The starting design is a nanobody that rests its third complementarity-determining region (CDR3) against a helix and the neighboring strands of its target, a DUF6894 domain-containing protein from Mesorhizobium. Every structure and every effect on binding described here is predicted by computation, and none has been measured.

The target's sequence is MPLYFFDFSDTGESYPDTVGTGLISFDAAKDEAVRALMEMAREMLPDGAYRELTFKVRDETGRQLVQVTIKFELQTN

The nanobody starts as EVQLLESGGGEVQPGGSLRLSCAASGFPISSYYMHWYRQAPGKQREWVSTIKIDGSTEYASSVKGRFTISRDNAKNTLYLQMSSLRAEDTAVYYCAKSYEVGGSSLGFLYWGQGTLVTVKP

Modelled complex:
Amino acid sequence: MPLYFFDFSDTGESYPDTVGTGLISFDAAKDEAVRALMEMAREMLPDGAYRELTFKVRDETGRQLVQVTIKFELQTN
Amino acid sequence: EVQLLESGGGEVQPGGSLRLSCAASGFPISSYYMHWYRQAPGKQREWVSTIKIDGSTEYASSVKGRFTISRDNAKNTLYLQMSSLRAEDTAVYYCAKSYEVGGSSLGFLYWGQGTLVTVKP
Repeated sequence: MPLYFFDFSDTGESYPDTVGTGLISFDAAKDEAVRALMEMAREMLPDGAYRELTFKVRDETGRQLVQVTIKFELQTN
Repeated sequence: EVQLLESGGGEVQPGGSLRLSCAASGFPISSYYMHWYRQAPGKQREWVSTIKIDGSTEYASSVKGRFTISRDNAKNTLYLQMSSLRAEDTAVYYCAKSYEVGGSSLGFLYWGQGTLVTVKP
């Protein structure tokens, strides 16, 4: 199975994936990144006035294939 | 809403025992690696123990043989049974949840608020 890497960041704090995960396709890797990000957003937000959660999916060659981002911004008057 | 709420901390004599609980809500603890960490005054937070999805357990060398991690999936609660407590075990103890992507745990953790354990000199 092709190997995919799921690099996570939380408002500038990076958590690179150094292990990788075998998945059957790019579409499976994209779907898994979306699923994981939605789970994390549901559990971590809202928190403070600004937060940005991102997965960047890379292949074995290090090429970035897709980025999924959820931004939360809260402004009060 | 995800919440990790630790309880069971308190004061104990050296050699004593204490059982910590971590009530989890908003997710099933059986689907994640769950952890205990601790932070003594003036020190960095340190790993204590992990229970994996399959129920297997791991321990830091400083607590192995004295501490036991367990869980009750029906009550959605993580436990840390501490025995033979020493002064150096004094710390705030934190429950933590890993996130999973593609069957692997991320290095990012969701933390509880902590419960204080004090072992009297």

Residues are numbered sequentially along each chain, without an antibody numbering scheme. On the target's helix, Glu43 forms a salt bridge with the binder's Lys97, hydrogen-bonds to its Tyr99 and touches its framework residue Val2. Tyr99 also lies against target Met40 and Met44, while Tyr32 of CDR1 hydrogen-bonds to target Glu39. Farther along CDR3, Glu100 and Gly102 make backbone hydrogen bonds with target Arg35 and Glu32, respectively. The binder's Val101, Leu106 and Phe108 each reach between the helix and aromatic residues on the strands. Each step modifies the best design so far, called the baseline, and is compared with it.

The first step changes serine 105 to proline and tyrosine 110 to phenylalanine, and the pair is predicted to improve binding. Position 105 has no lasting contact with the target before or after, and either ring at 110 only grazes target Glu43, so the contacts do not explain the gain. Proline may stiffen the loop, but neither substitution is tested alone. Both enter the baseline.

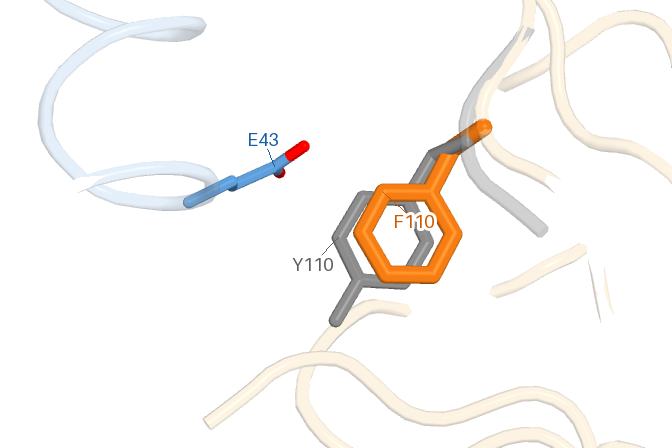
Tyrosine 110 to phenylalanine beside target Glu43, with the old side chain in gray, the new one in orange and the target in blue. Here and below, any dashes link polar atoms that lie close in one sampled model; the description keeps to bonds found in a majority of the models.

Changing lysine 97 to asparagine makes predicted binding much weaker. Lysine, at the base of CDR3, offers a positive charge to target Glu43, whereas asparagine is shorter and neutral. The variant cannot be placed reliably on the target, which suggests that the salt bridge helps anchor the loop. Lys97 stays.

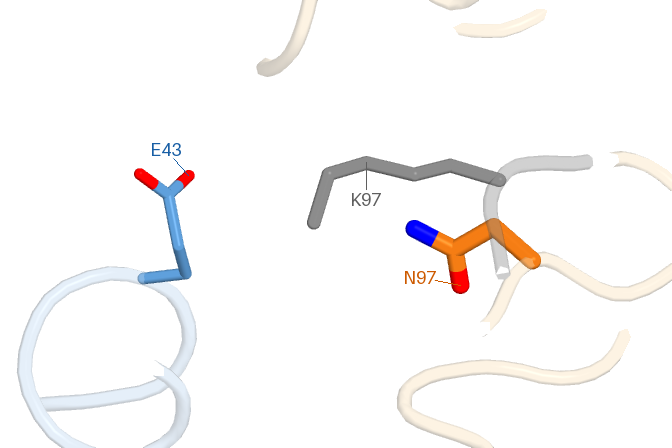
Lysine 97 to asparagine, shown with target Glu43.

Next come leucine 106 to phenylalanine and phenylalanine 108 to serine, which together are predicted to impair binding severely. In the baseline, Leu106 sits against target Met40 and Phe55, and Phe108 against target Phe8, Tyr15, Met40 and Met44. The variant's position is uncertain. A ring might crowd the space leucine fills, and serine might leave nonpolar surface uncovered, but the two effects cannot be separated. Neither substitution is kept.

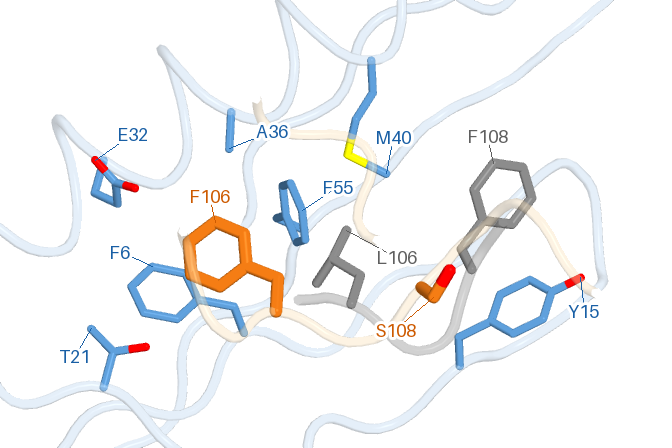
Leucine 106 to phenylalanine and phenylalanine 108 to serine, among target residues including Tyr15, Met40 and Phe55.

When the only substitution is leucine 106 to arginine, predicted binding is weaker. No dependable arrangement replaces leucine's contact with target Met40 and Phe55. Burying a charge against such nonpolar side chains means stripping away its water with little in return, a likely reason for the loss. The baseline retains leucine.

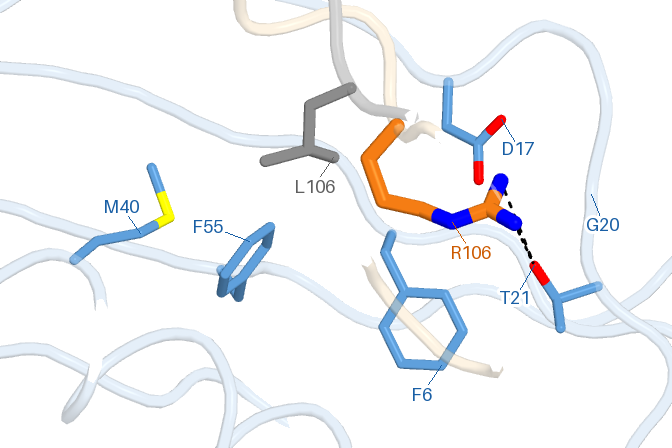
Leucine 106 to arginine, with target residues including Phe6, Met40 and Phe55.

Valine 101 to threonine is predicted to impair binding greatly. Valine nestles against target Phe6, Glu32 and Ala36, while the threonine variant has no trustworthy placement. The two side chains are nearly the same shape, with a hydroxyl standing in for a methyl group, so polarity is a more plausible cause than size. Val101 remains.

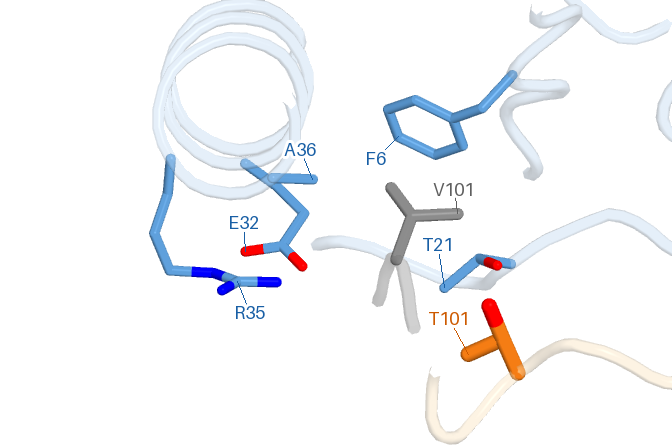
Valine 101 to threonine, overlaid on the earlier design's pose near target Phe6, Glu32 and Ala36.

The next step combines serine 104 to proline with glycine 107 to lysine, and predicted binding is far weaker. The original contacts are slight: Ser104 brushes target Gly20 and Thr21, and Gly107 brushes target Tyr15. They hardly account for a variant that no longer settles clearly on the target. Proline could distort the loop, or lysine could be hard to accommodate, and either might be responsible. Both are dropped.

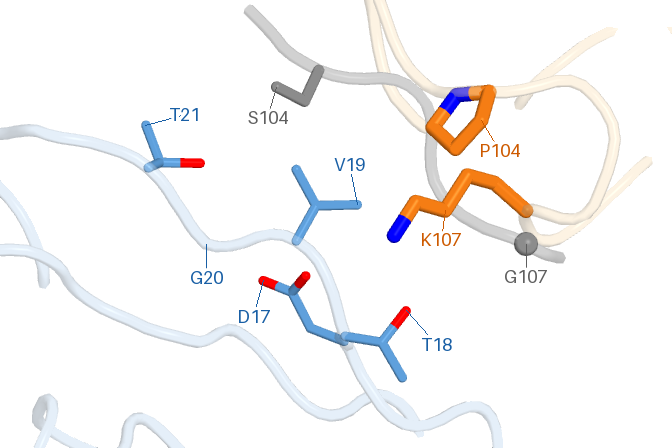
Serine 104 to proline and glycine 107 to lysine, laid onto the earlier pose beside target residues Asp17 through Thr21.

Pairing glycine 102 to threonine with glycine 107 to tryptophan also makes predicted binding much weaker. The baseline has a backbone hydrogen bond from Gly102 to target Glu32 and a faint contact from Gly107 to target Tyr15; the variant's contacts cannot be assigned. Both substitutions put bulk where there was no side chain, so crowding at either site is possible. The baseline is unchanged.

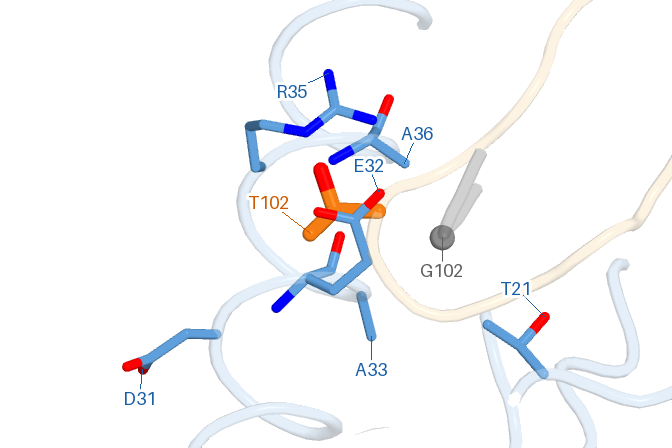
Glycine 102 to threonine, superimposed on the earlier pose with target residues including Thr21, Glu32 and Arg35.

On its own, glycine 102 to leucine is predicted to impair binding sharply. The complex becomes uncertain, and with it the backbone hydrogen bond to target Glu32. Glycine lets a chain approach a surface closely and adopt angles that other residues resist, and either property could matter here. Leucine is not carried forward.

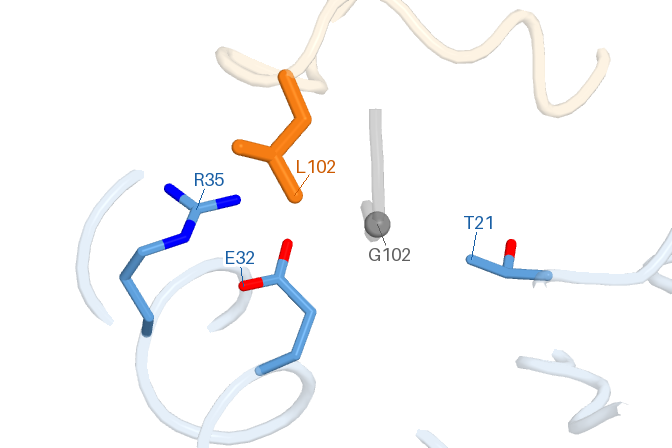
Glycine 102 to leucine, laid onto the earlier pose next to target Thr21, Glu32 and Arg35.

In CDR2, isoleucine 53 to tyrosine leaves predicted binding about the same. Neither side chain makes sustained contact with the target, so the added ring and hydroxyl apparently have nothing to engage. The baseline keeps isoleucine.

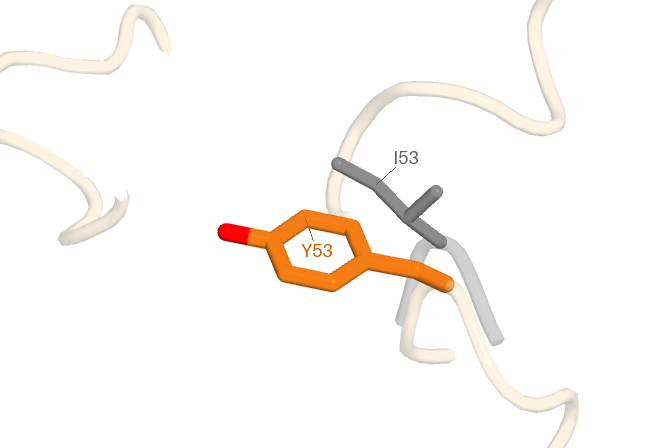
Isoleucine 53 to tyrosine, with no target residue near enough to draw.

Phenylalanine 108 to asparagine makes little difference to predicted binding. Asparagine still lies against Phe8 and Tyr15 on the target's strands, but gives up the ring's contacts with Met40 and Met44 on the helix. Those may be dispensable because the binder's Tyr99 also covers the methionines. A residue can look central in a structure and still be replaceable. With no gain from the change, Phe108 stays.

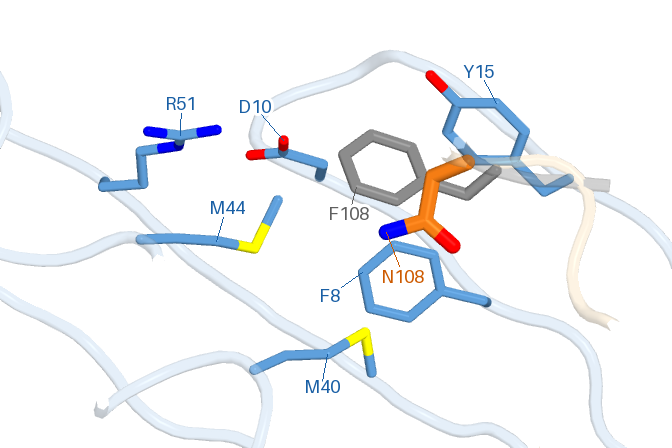
Phenylalanine 108 to asparagine, among target residues including Phe8, Tyr15, Met40 and Met44.

With glycine 102 to serine and phenylalanine 108 to tyrosine together, predicted binding is weaker. The variant is too poorly positioned to tell whether the hydrogen bond to target Glu32 or the ring's contacts survive. The earlier leucine result casts suspicion on losing Gly102, although tyrosine's extra hydroxyl could also be at fault. The pair is set aside.

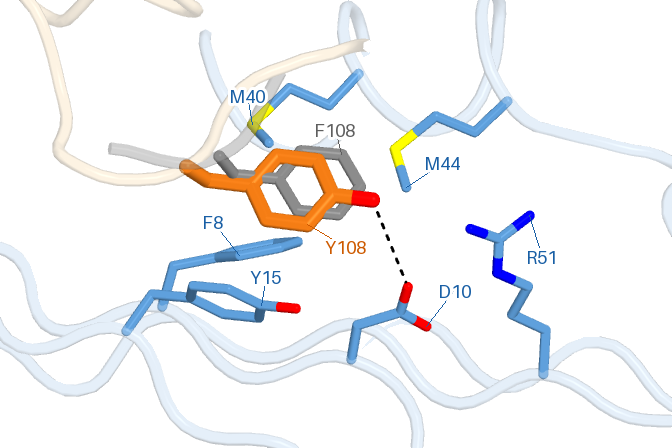
Phenylalanine 108 to tyrosine, with target Phe8, Asp10, Tyr15, Met40, Met44 and Arg51.

Lysine 97 to histidine is predicted to impair binding substantially. The baseline's salt bridge to target Glu43 has no clear successor, since the variant lacks a well-defined fit. Histidine is often grouped with the basic residues, but it is mostly uncharged at neutral pH and has less reach than lysine, so it probably cannot do the same job. Lysine is retained.

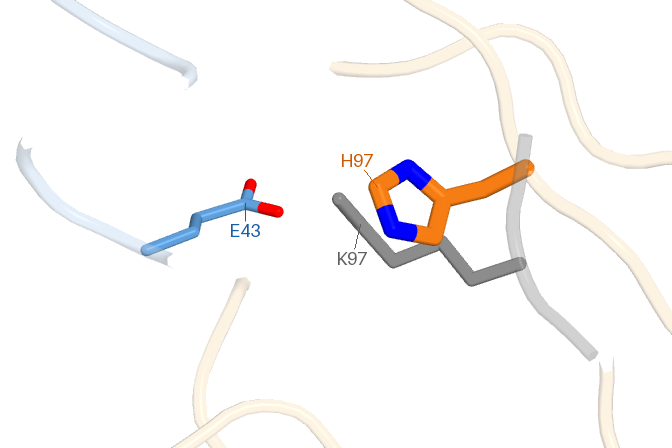
Lysine 97 to histidine beside target Glu43.

Changing phenylalanine 110 to proline gives far weaker predicted binding. Phe110 only skims target Glu43, too little to explain why the variant has no reliable placement. Proline removes both the aromatic ring and a backbone hydrogen-bond donor, which may disturb the base of CDR3. Phe110 stays in the baseline.

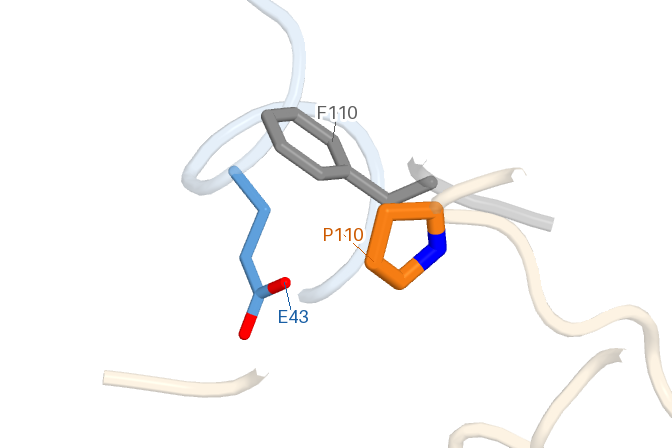
Phenylalanine 110 to proline, shown with target Glu43.

After lysine 97 to isoleucine, predicted binding is much weaker. A branched hydrocarbon cannot form the salt bridge with target Glu43, and no convincing complex emerges. Asparagine, histidine and isoleucine differ widely, yet all lack a full positive charge on a long chain, which points to that feature as the important one. Lys97 is kept.

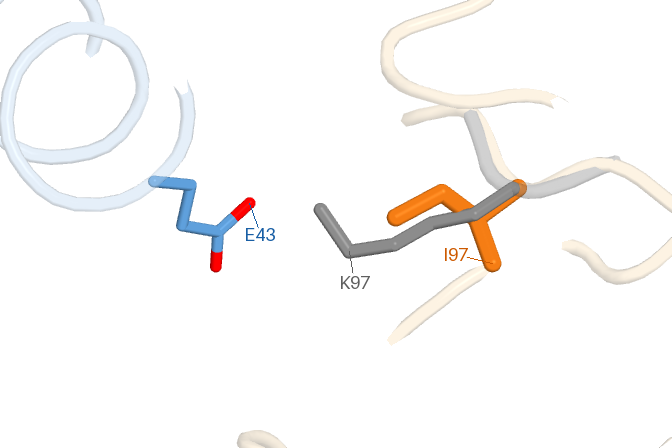
Lysine 97 to isoleucine, overlaid on the earlier pose next to target Glu43.

Glutamate 100 to methionine is predicted to improve binding. In the current baseline, Glu100 only lightly touches target Arg35 and Ala36, without the backbone hydrogen bond to Arg35 seen in the starting design. With methionine, that bond returns. The side chain's role is probably indirect: removing a negative charge near a helix bearing Glu32, Glu39 and Glu43 may let the loop settle closer. Met100 joins the baseline.

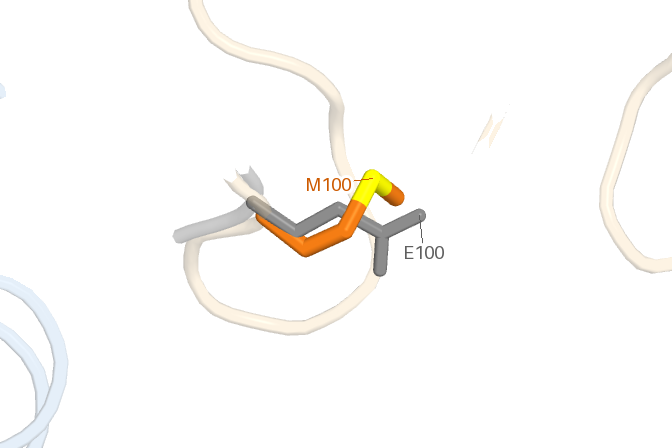
Glutamate 100 to methionine, with no target residue close enough to be drawn.

Isoleucine 53 to threonine leaves predicted binding essentially unchanged. Like isoleucine and tyrosine, the small polar side chain finds no steady partner on the target, consistent with a position outside the interface. The substitution is not adopted.

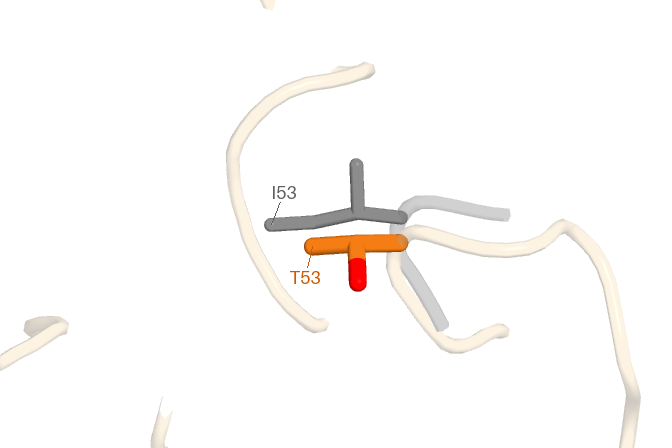
Isoleucine 53 to threonine, with no target residue within drawing range.

With phenylalanine 110 to lysine, predicted binding is far weaker. The ring's glancing contact with target Glu43 might suggest room for a salt bridge, but the variant cannot be seated with any certainty. Since proline also fares badly here, the ring may support the shape of CDR3, though the target contacts alone do not show this. The baseline keeps phenylalanine.

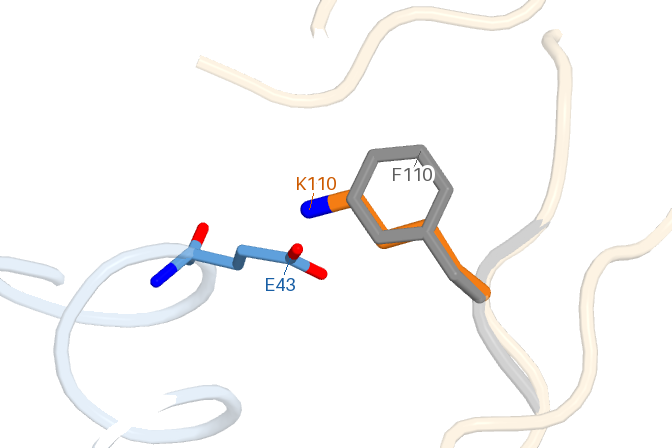
Phenylalanine 110 to lysine, superimposed on the earlier pose beside target Glu43.

Glycine 107 to proline makes predicted binding much stronger. Where glycine scarcely reaches target Tyr15, proline rests against it. Proline's ring pairs well with aromatic side chains, and its restricted backbone may also hold the binder's neighboring Leu106 and Phe108 ready for contact. The earlier paired losses involving lysine and tryptophan therefore do not mean that this position needs glycine. Pro107 is carried forward.

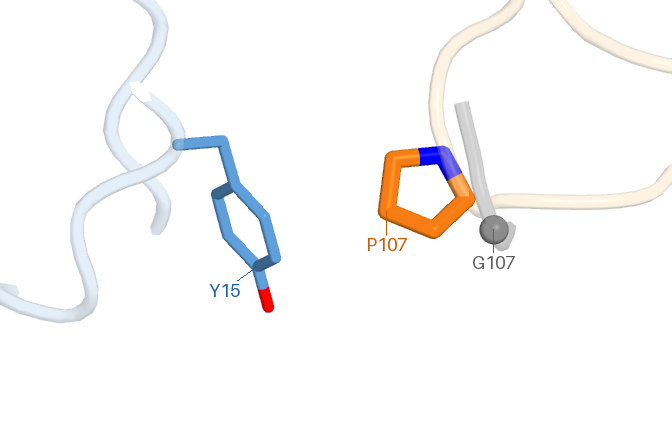
Glycine 107 to proline beside target Tyr15, with the old binder laid onto the new pose.

The best design overall carries glutamate 100 to methionine, serine 105 to proline, glycine 107 to proline and tyrosine 110 to phenylalanine. Its predicted binding is much stronger than that of the starting design, and its interface is modelled with confidence.

Its sequence is EVQLLESGGGEVQPGGSLRLSCAASGFPISSYYMHWYRQAPGKQREWVSTIKIDGSTEYASSVKGRFTISRDNAKNTLYLQMSSLRAEDTAVYYCAKSYMVGGSPLPFLFWGQGTLVTVKP

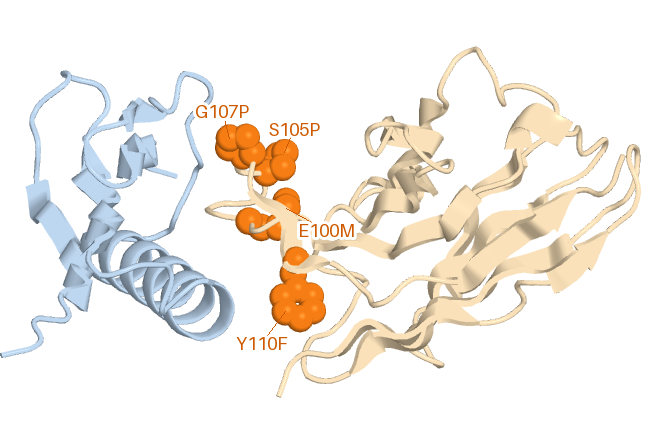
The whole final complex, with the target in pale blue, the binder in pale orange and the side chains that differ from the start as orange spheres.

Against this target, the predictions favor a binder that meets the helix's acidic residues with charge and hydrogen bonds while covering the nonpolar surface beside them. In the final model, the binder's Lys97 forms salt bridges with target Glu39 and Glu43, supported by hydrogen bonds from its Tyr32 and Tyr99. Compact hydrophobic side chains suit the space between helix and strands: Val101 meets target Phe6, Ala36 and Phe55, and Leu106 meets target Phe8, Met40 and Phe55. Glycine is favored at 102, where the backbone bonds to target Thr21 and Glu32, as are proline at 107 against target Tyr15, methionine over glutamate at 100, and an aromatic ring at 110. Pro105 is supported only in combination with Phe110.

The predictions argue against replacing the binder's Lys97 with a neutral residue, adding polarity at 101 or positive charge at 106, placing a side chain at 102, or trading the ring at 110 for proline or lysine. Position 108 accepts asparagine as well as phenylalanine despite the ring's broad contact, and the substitutions tried at 53 make little predicted difference.